# Side-chain preferences at an antibody interface with a phosphopantetheine-binding protein

The starting design is an antibody Fv modelled against a phosphopantetheine-binding protein from Bacteroidota. Its heavy chain (VH) lies mainly over a helical face of the target, and its light chain (VL) meets an adjoining acidic loop. All structures and binding effects here are predictions, and none of the binders has been made or assayed.

Target sequence: MNETELKKIILQSLKKVAPDTNPEILQAGDKIREKLDMDSFDALRFIVELNEKTGVDIPEEDYWKIVTLKDLMHYIMKK

Starting design: VH: QVQLVQSGAEVKKPGASVKVSCKASGYTITDDGINWVRQAPGQGLEWMGWILPEIGLTNYAQKVQGRVTMTADTSTSTAYMDLRSLRSDDTAVYYCARLEIRSPDSNNWVWGQGTTVTVSS VL: DIVMTQTPLSLSVTPGQPASISCKSSQSPSYNKANISLYWYLQKPGQPPQLLIYKASNRASGVPDRFSGSGSGTDFTLKISRVEAEDVGIYYCMQTLNDPVTFGQGTKVEIK

This is the structural model for those sequences.
């Protein structure tokens, strides 16, 4: 999976979890939860959606590694 | 009809363990998360953590970290909460509550009936 | 942790009279004002909690319109316009912005 394909999956997953938001406005350095106003269970729903689409498990101890869009993409690309 | 049915009351001594079960019906347990919340006698509600049965991920409240294990058996649609090294202040009613994970935005948990755990010497 | 503080902890209400419960959070349960992760529950005697209000101000399905939630920032209020006998129980506010999920101490509502 290349970077362009992964970004599309992330933005589609965010739109599914938070349909009242516009994930397309995210820049690489944006903090995803803060920018899209996601609570802890919205974030959990997003982790589940990503797991379904990418096969990557993100355990709670790693949530600090996926704060921004760039950090999340880096995390998944290394898996 | 979505329902969570929990195991019966338990009486334990300090230092023992307890395993509370939470059987789901009316939905597929793998589609949702399960929260565990406890309520000591005459006290408020305290969140203990959640499990995602499909992928086995958990998050535990710091106060019970190291003493709790949350698991699920998807073949029986049953979630479990195992609390070890029991102390008298673990005496509480323990609730499981369904978190709808595959639909945005509900946060309307469906609660089990509760399981009373009494820890006394 | 986000600490939720309810006042009063107990109140006795004459049937048909209004009641008001305050919930203050140690930090806002929202990154912006559009999505407030603040909830109100009623726990009737001998029952598990039942959702009344979600996202600070929205009534859950089947909840009578005498219940209303309001507030912003760190200050939230649940109002019951006319208390009925079936409204007896303990009311809790809850936040879900950050783990751990936290509840207020509860407000016991009784009929006098």

Numbering is sequential along each chain and follows no antibody scheme. Binder residues carry the prefix VH or VL, and unprefixed residues belong to the target.

Target F41 is surrounded by VH L99, VH W109, VL T96 and VL V101. Further along the same helix, VH W50, VH L52 and VH I101 cover the patch formed by L44 and V48, while CDR-H3 hydrogen-bonds to R45 and forms a salt bridge with E52. CDR-L1 and CDR-L3 supply hydrogen bonds to R33, D37, D39 and S40. Each variant is built on and compared with the reference, meaning the best design up to that point.

## CDR-H2 and the target's acidic loop

VH I55->T + VL T96->N is predicted to bind far worse than the starting design. In the reference, VH I55 grazes target N51 and D57, while VL T96 hydrogen-bonds to D39 and S40 and rests against F41. The variant cannot be placed reliably on the target, so its contacts are unknown. Both mutations remove nonpolar surface, which may matter beside a hydrophobic helix face, but their effects cannot be separated.

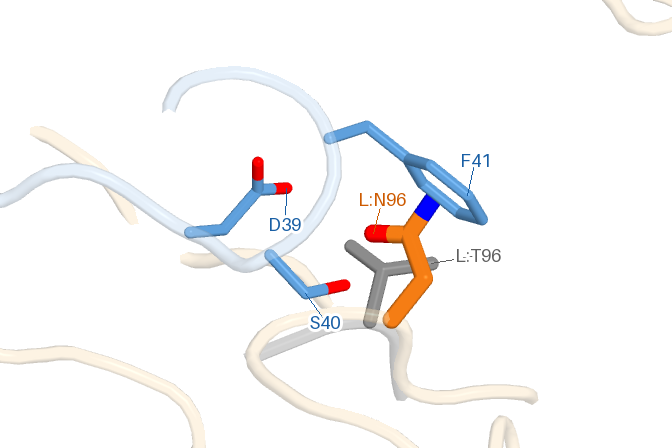
VL T96->N is overlaid on the reference pose near target D39, S40 and F41, with the old side chain gray, the new one orange and target residues blue. In every panel, a dashed line is a polar contact in that particular model; a bond that most other predictions lack is treated as absent in the text.

For VH I55->L + VL K33->D, the predicted effect is positive. VH L55 settles against target V48 and N51, where isoleucine makes only marginal contact with the surface. Leucine branches further from the backbone, which may help it reach the helix. In CDR-L1, VL K33 has no persistent partner and VL D33 only skims D37, although neighbouring VL A34 gains a backbone hydrogen bond to that residue. Either mutation could contribute, and both enter the reference.

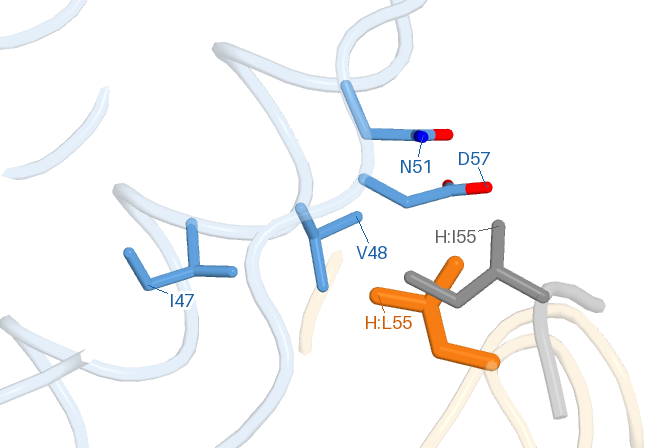
VH I55->L is shown with target I47, V48, N51 and D57.

The VL S37->D variant is a much poorer predicted binder. The CDR-L1 serine sits at the edge of contact with target D39, and no dependable complex emerges once it is replaced. A likely explanation is that aspartate brings a second negative charge up to D39, where a small neutral hydroxyl fits comfortably.

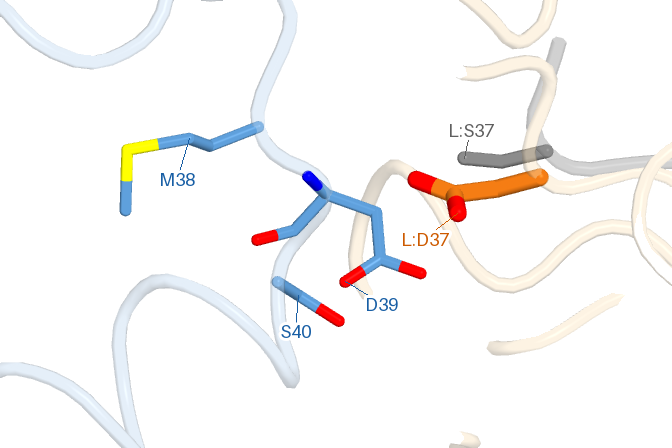
VL S37->D is overlaid on the reference pose beside target M38, D39 and S40.

## The heavy-chain loops and the helical face

VH R102->Y + VH P104->E has a strongly negative predicted effect. In the reference, VH R102 lies against target V48 and pairs with E52, and VH P104 covers V17 and P19. The tyrosine instead meets K16 and hydrogen-bonds to E49, while the glutamate finds no lasting partner. VH I101 also leaves L44, and VH D31 ends up near the like-charged E52. Losing both the salt bridge and the proline's packing probably outweighs the new contacts.

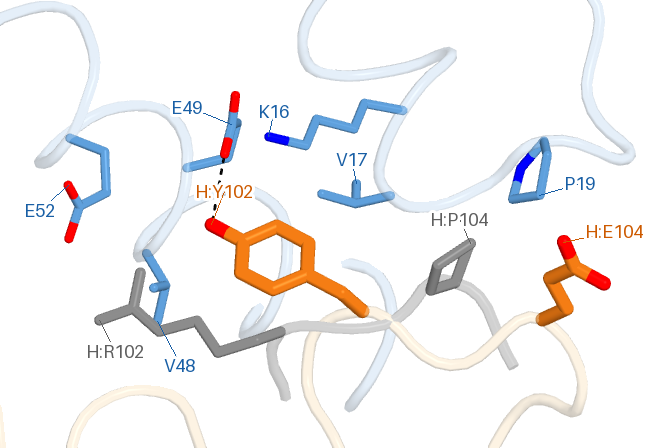
VH R102->Y + VH P104->E is shown with target K16, V17, P19, V48, E49 and E52.

With VH W109->V alone, the Fv is predicted to bind far worse. This CDR-H3 tryptophan lies against target F41, and the valine variant yields no trustworthy binding geometry. Valine is hydrophobic but much smaller, so it presumably cannot replace the broad wall that the indole offers to the phenyl ring.

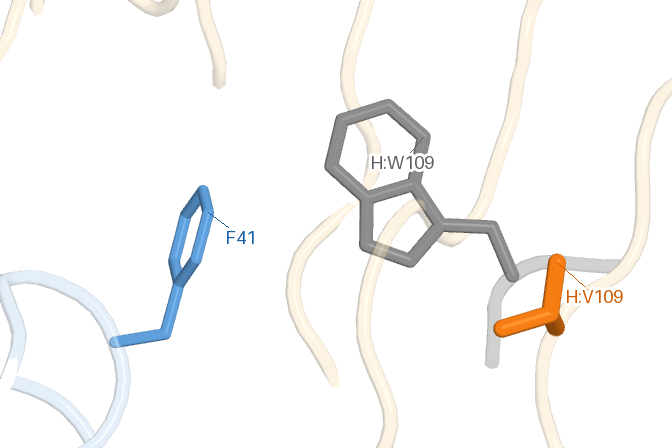
VH W109->V is overlaid on the reference pose next to target F41.

VH N59->L + VH S103->T is a better predicted binder. In CDR-H2, the asparagine's glancing contact with target E60 becomes a packing contact with leucine, plausibly along the glutamate's methylene groups. In CDR-H3, threonine brushes R45 just as serine does. Elsewhere, VH L52 loses contact with V48. The leucine makes the more visible difference, but neither mutation is examined alone. Both are carried forward.

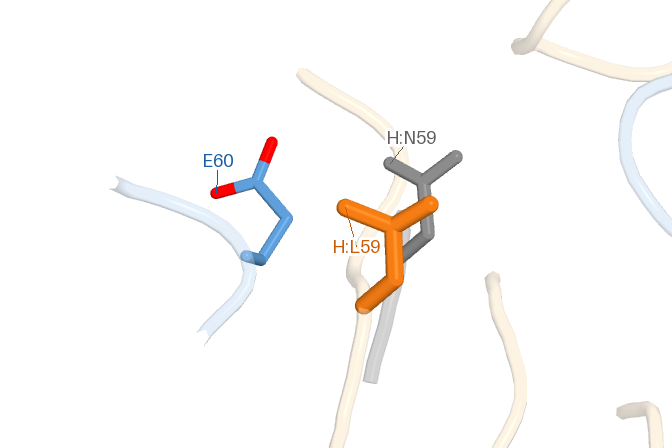
VH N59->L is shown beside target E60.

The predicted effect of VH E100->D is roughly neutral, and the reference is retained. Both residues hydrogen-bond to target R45 through the backbone, which probably explains why a shorter side chain is tolerated. Nearby changes are mixed: VH L52 trades L44 for V48, VH T103 gains a backbone hydrogen bond to R45, and VH D105 approaches the like-charged D20.

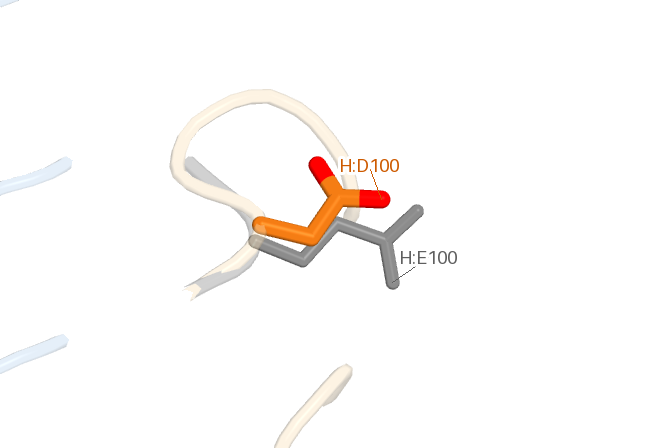
VH E100->D is shown with no target residue near enough to draw.

VH P104->A + VH S106->G is predicted to bind much worse. Alanine gives up the proline's contact with target P19, while neither serine nor glycine holds a steady contact in this comparison. Despite some new packing elsewhere, R45 loses its hydrogen bond with VH E100 and its contact with VH I101. Both mutations free the backbone, so a less well organized CDR-H3 is a reasonable inference.

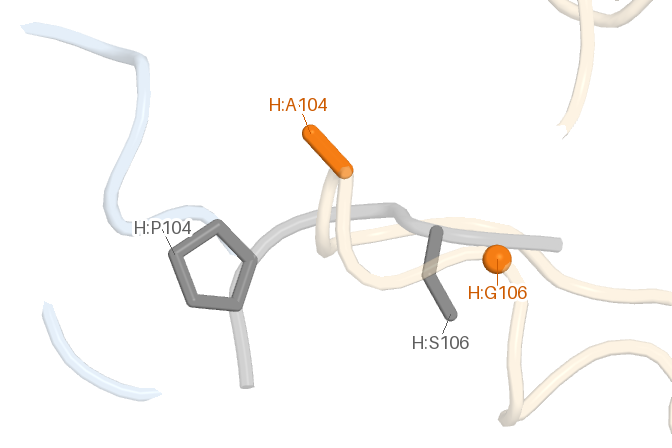
VH P104->A + VH S106->G is shown with the reference binder overlaid on the variant's pose and no target residue within drawing range.

## Around target D37 and F41

VH D105->W + VL Y31->N is a poorer predicted binder. In the reference, VH D105 forms a salt bridge with target R45, which the uncharged tryptophan only grazes. VL Y31 spreads across R33, E34 and D37, whereas the smaller asparagine packs against E34 alone, although it keeps the backbone hydrogen bond to D37 and adds a side-chain one. The lost charge pair, the reduced coverage or both may be responsible.

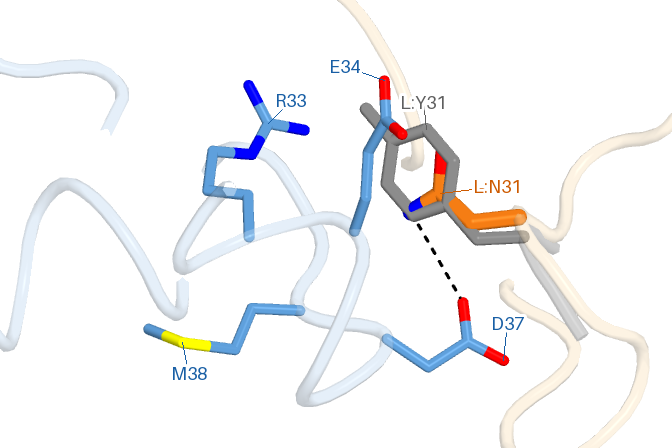
VL Y31->N is shown with target R33, E34, D37 and M38.

For VH I101->L + VL T96->Q, the predicted effect is large and negative. VH I101 spans target L44, R45 and V48, but leucine reaches only R45. VH L55 also leaves V48, and VH N107 loses its hydrogen bonds to D39 and R45. The glutamine preserves the threonine's contacts with D39, S40 and F41. This pattern suggests a poorer fit of CDR-H3 on the helix, though the longer glutamine could also be disturbing its neighbours.

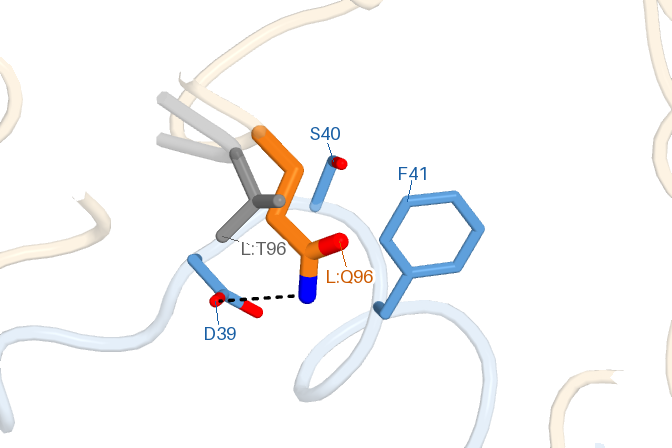
VL T96->Q is shown with target D39, S40 and F41.

VH N35->Y gives a far poorer predicted binder. The CDR-H1 asparagine lies just within reach of target F41, and the variant has no reliable placement. Tyrosine may be too bulky here, crowding either F41 or the binder side chains that enclose it.

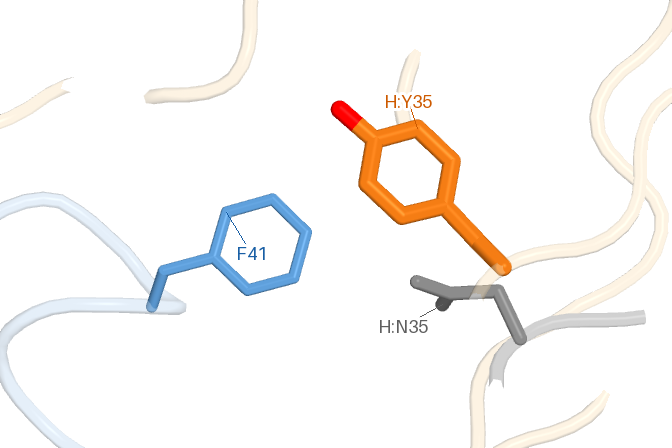
VH N35->Y is shown next to target F41.

The variant VH L59->F + VL L97->I is predicted to bind worse. Phenylalanine rests on target E60 as leucine does, and the CDR-L3 isoleucine retains the packing on D39 and the backbone hydrogen bonds to R33 and S40. These direct contacts do not explain the result. The altered shapes may act indirectly, since VH W50 loses contact with F41 and VH R102 with V48.

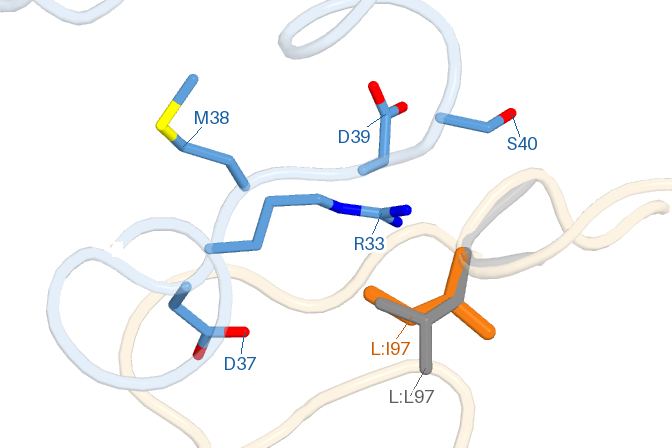
VL L97->I is shown with target R33, D37, M38, D39 and S40.

## The CDR-H2 and light-chain flanks

VH L57->K is predicted to bind better. The leucine makes only slight contact with target Y63, whereas lysine forms a salt bridge with target D57 and a hydrogen bond to the backbone of I58. A long, positively charged side chain appears well suited to this acidic loop, enough to offset the loss of VH L59 packing on E60 and VH R102 packing on V48. This single-mutation variant becomes the reference.

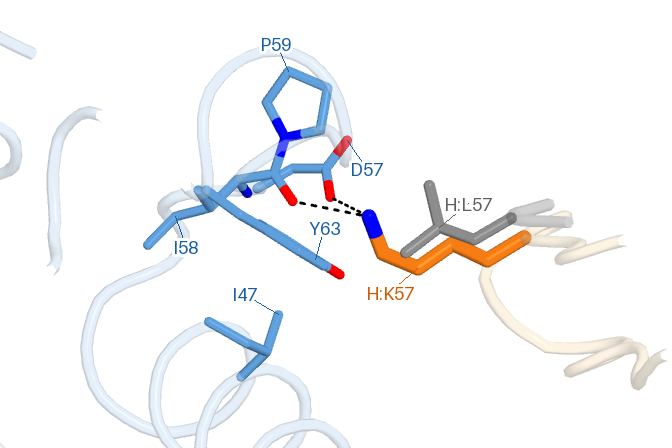
VH L57->K is shown with target I47, D57, I58, P59 and Y63.

The predicted effect of VL S30->I is strongly negative. The CDR-L1 serine hydrogen-bonds to target D37, while isoleucine has no hydroxyl and makes no sustained contact. VL N32 gains a hydrogen bond to D37, but VL L97 no longer lies against D39. A small polar donor seems to suit this carboxylate much better than a branched hydrocarbon does.

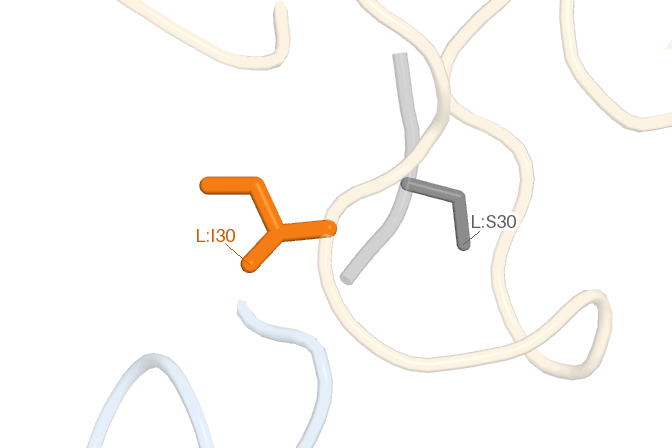
VL S30->I is shown with the reference binder overlaid on the variant's pose and no target residue close enough to appear.

VH W50->R + VL N32->R is a poorer predicted binder. VH W50 touches both target F41 and L44, and its replacement keeps only L44. VL R32 retains the backbone hydrogen bond to D37 but shifts its packing from D37 to K35, bonding to that lysine's backbone and coming close to its positive charge. Reduced cover of F41 and repulsion from K35 are both plausible costs.

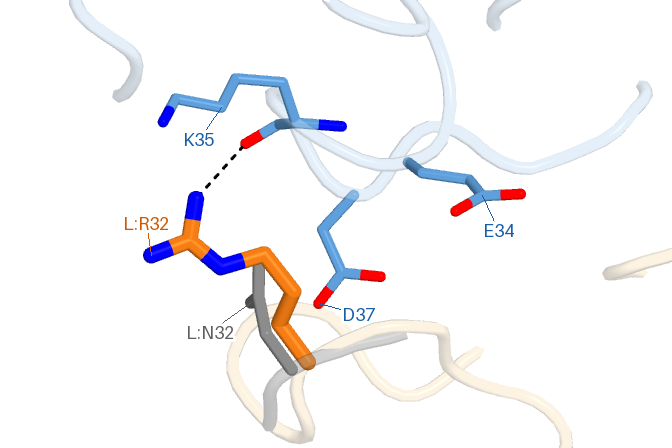
VL N32->R is shown with target E34, K35 and D37.

With VH W109->Y + VL N98->K, the Fv is predicted to bind worse. Tyrosine does not maintain the tryptophan's contact with target F41. In CDR-L3, asparagine skims R33 and S40, and lysine skims only S40. The binder shifts on the target, gaining contacts through VH N35 and VH L52 but losing those of VH E100 with R45, VH I101 with L44 and VH R102 with E52. As with valine, a smaller replacement for VH W109 seems inadequate, although the lysine may contribute.

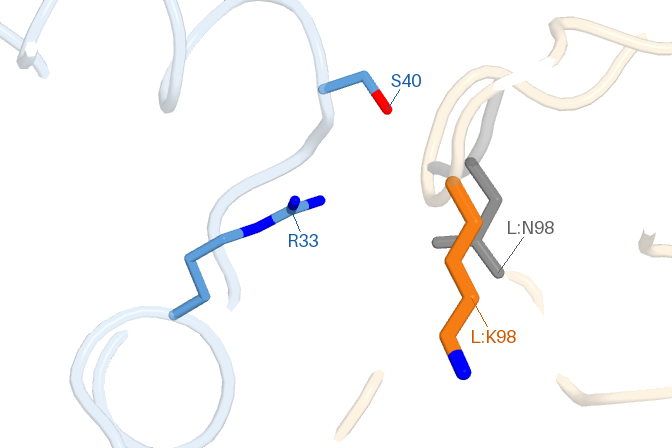
VL N98->K is shown beside target R33 and S40.

VL Y31->F is predicted to bind about as well as the reference and is not carried forward. Phenylalanine reproduces the packing on target R33, E34 and D37 and the backbone hydrogen bond to D37, while VL N98 gains a hydrogen bond to R33. Together with the reduced coverage by asparagine at this position, this suggests that the ring matters more than the hydroxyl.

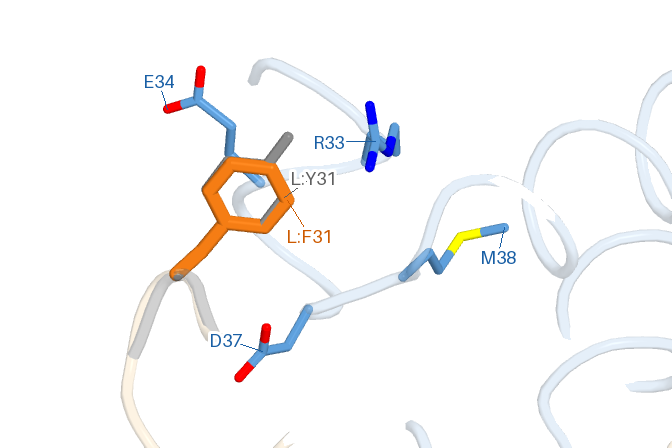
VL Y31->F is shown with target R33, E34, D37 and M38.

## The interface as a whole

The best design overall carries VH I55->L + VH L57->K + VH N59->L + VH S103->T + VL K33->D. It is predicted to bind far better than the starting design, and its interface is modelled with confidence.

Final design: VH: QVQLVQSGAEVKKPGASVKVSCKASGYTITDDGINWVRQAPGQGLEWMGWILPELGKTLYAQKVQGRVTMTADTSTSTAYMDLRSLRSDDTAVYYCARLEIRTPDSNNWVWGQGTTVTVSS VL: DIVMTQTPLSLSVTPGQPASISCKSSQSPSYNDANISLYWYLQKPGQPPQLLIYKASNRASGVPDRFSGSGSGTDFTLKISRVEAEDVGIYYCMQTLNDPVTFGQGTKVEIK

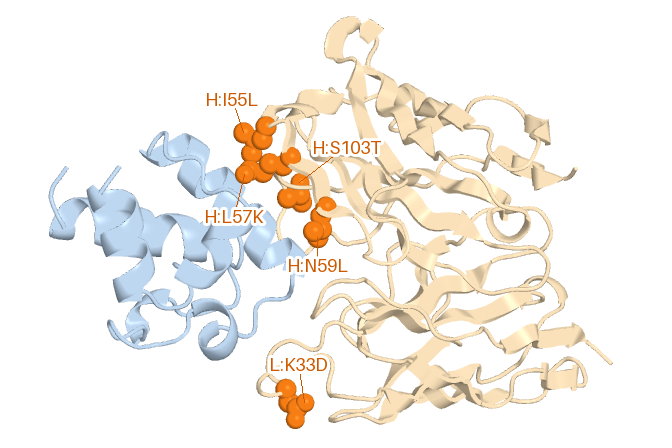
The final complex is shown with the target pale blue, the binder pale orange and the side chains that differ from the start as orange spheres.

The predictions favor a closely fitted hydrophobic enclosure for target F41, L44 and V48. Tryptophan at VH 109 has the clearest support, and VH L99, VL T96 and VL V101 help complete the pocket around F41. Paired mutations also point to tryptophan at VH 50, isoleucine at VH 101 and leucine at VH 55.

Around this core, they favor positive charges that reach specific carboxylates: lysine at VH 57 for target D57 and, less directly supported, arginine at VH 102 for E52. CDR-H3 appears best served by proline at VH 104, against V17 and P19, and by intact hydrogen bonds to R45. Target D37 and D39 prefer small, neutral polar partners, notably serine at VL 30 and VL 37, alongside tyrosine or phenylalanine at VL 31. VH 100 acts through its backbone and accepts either acidic residue.

The changes that the predictions most clearly advise against are an acidic side chain facing target D39, a hydrophobic replacement for the serine that bonds to D37, a bulky ring at VH 35, and a smaller residue in place of VH W109.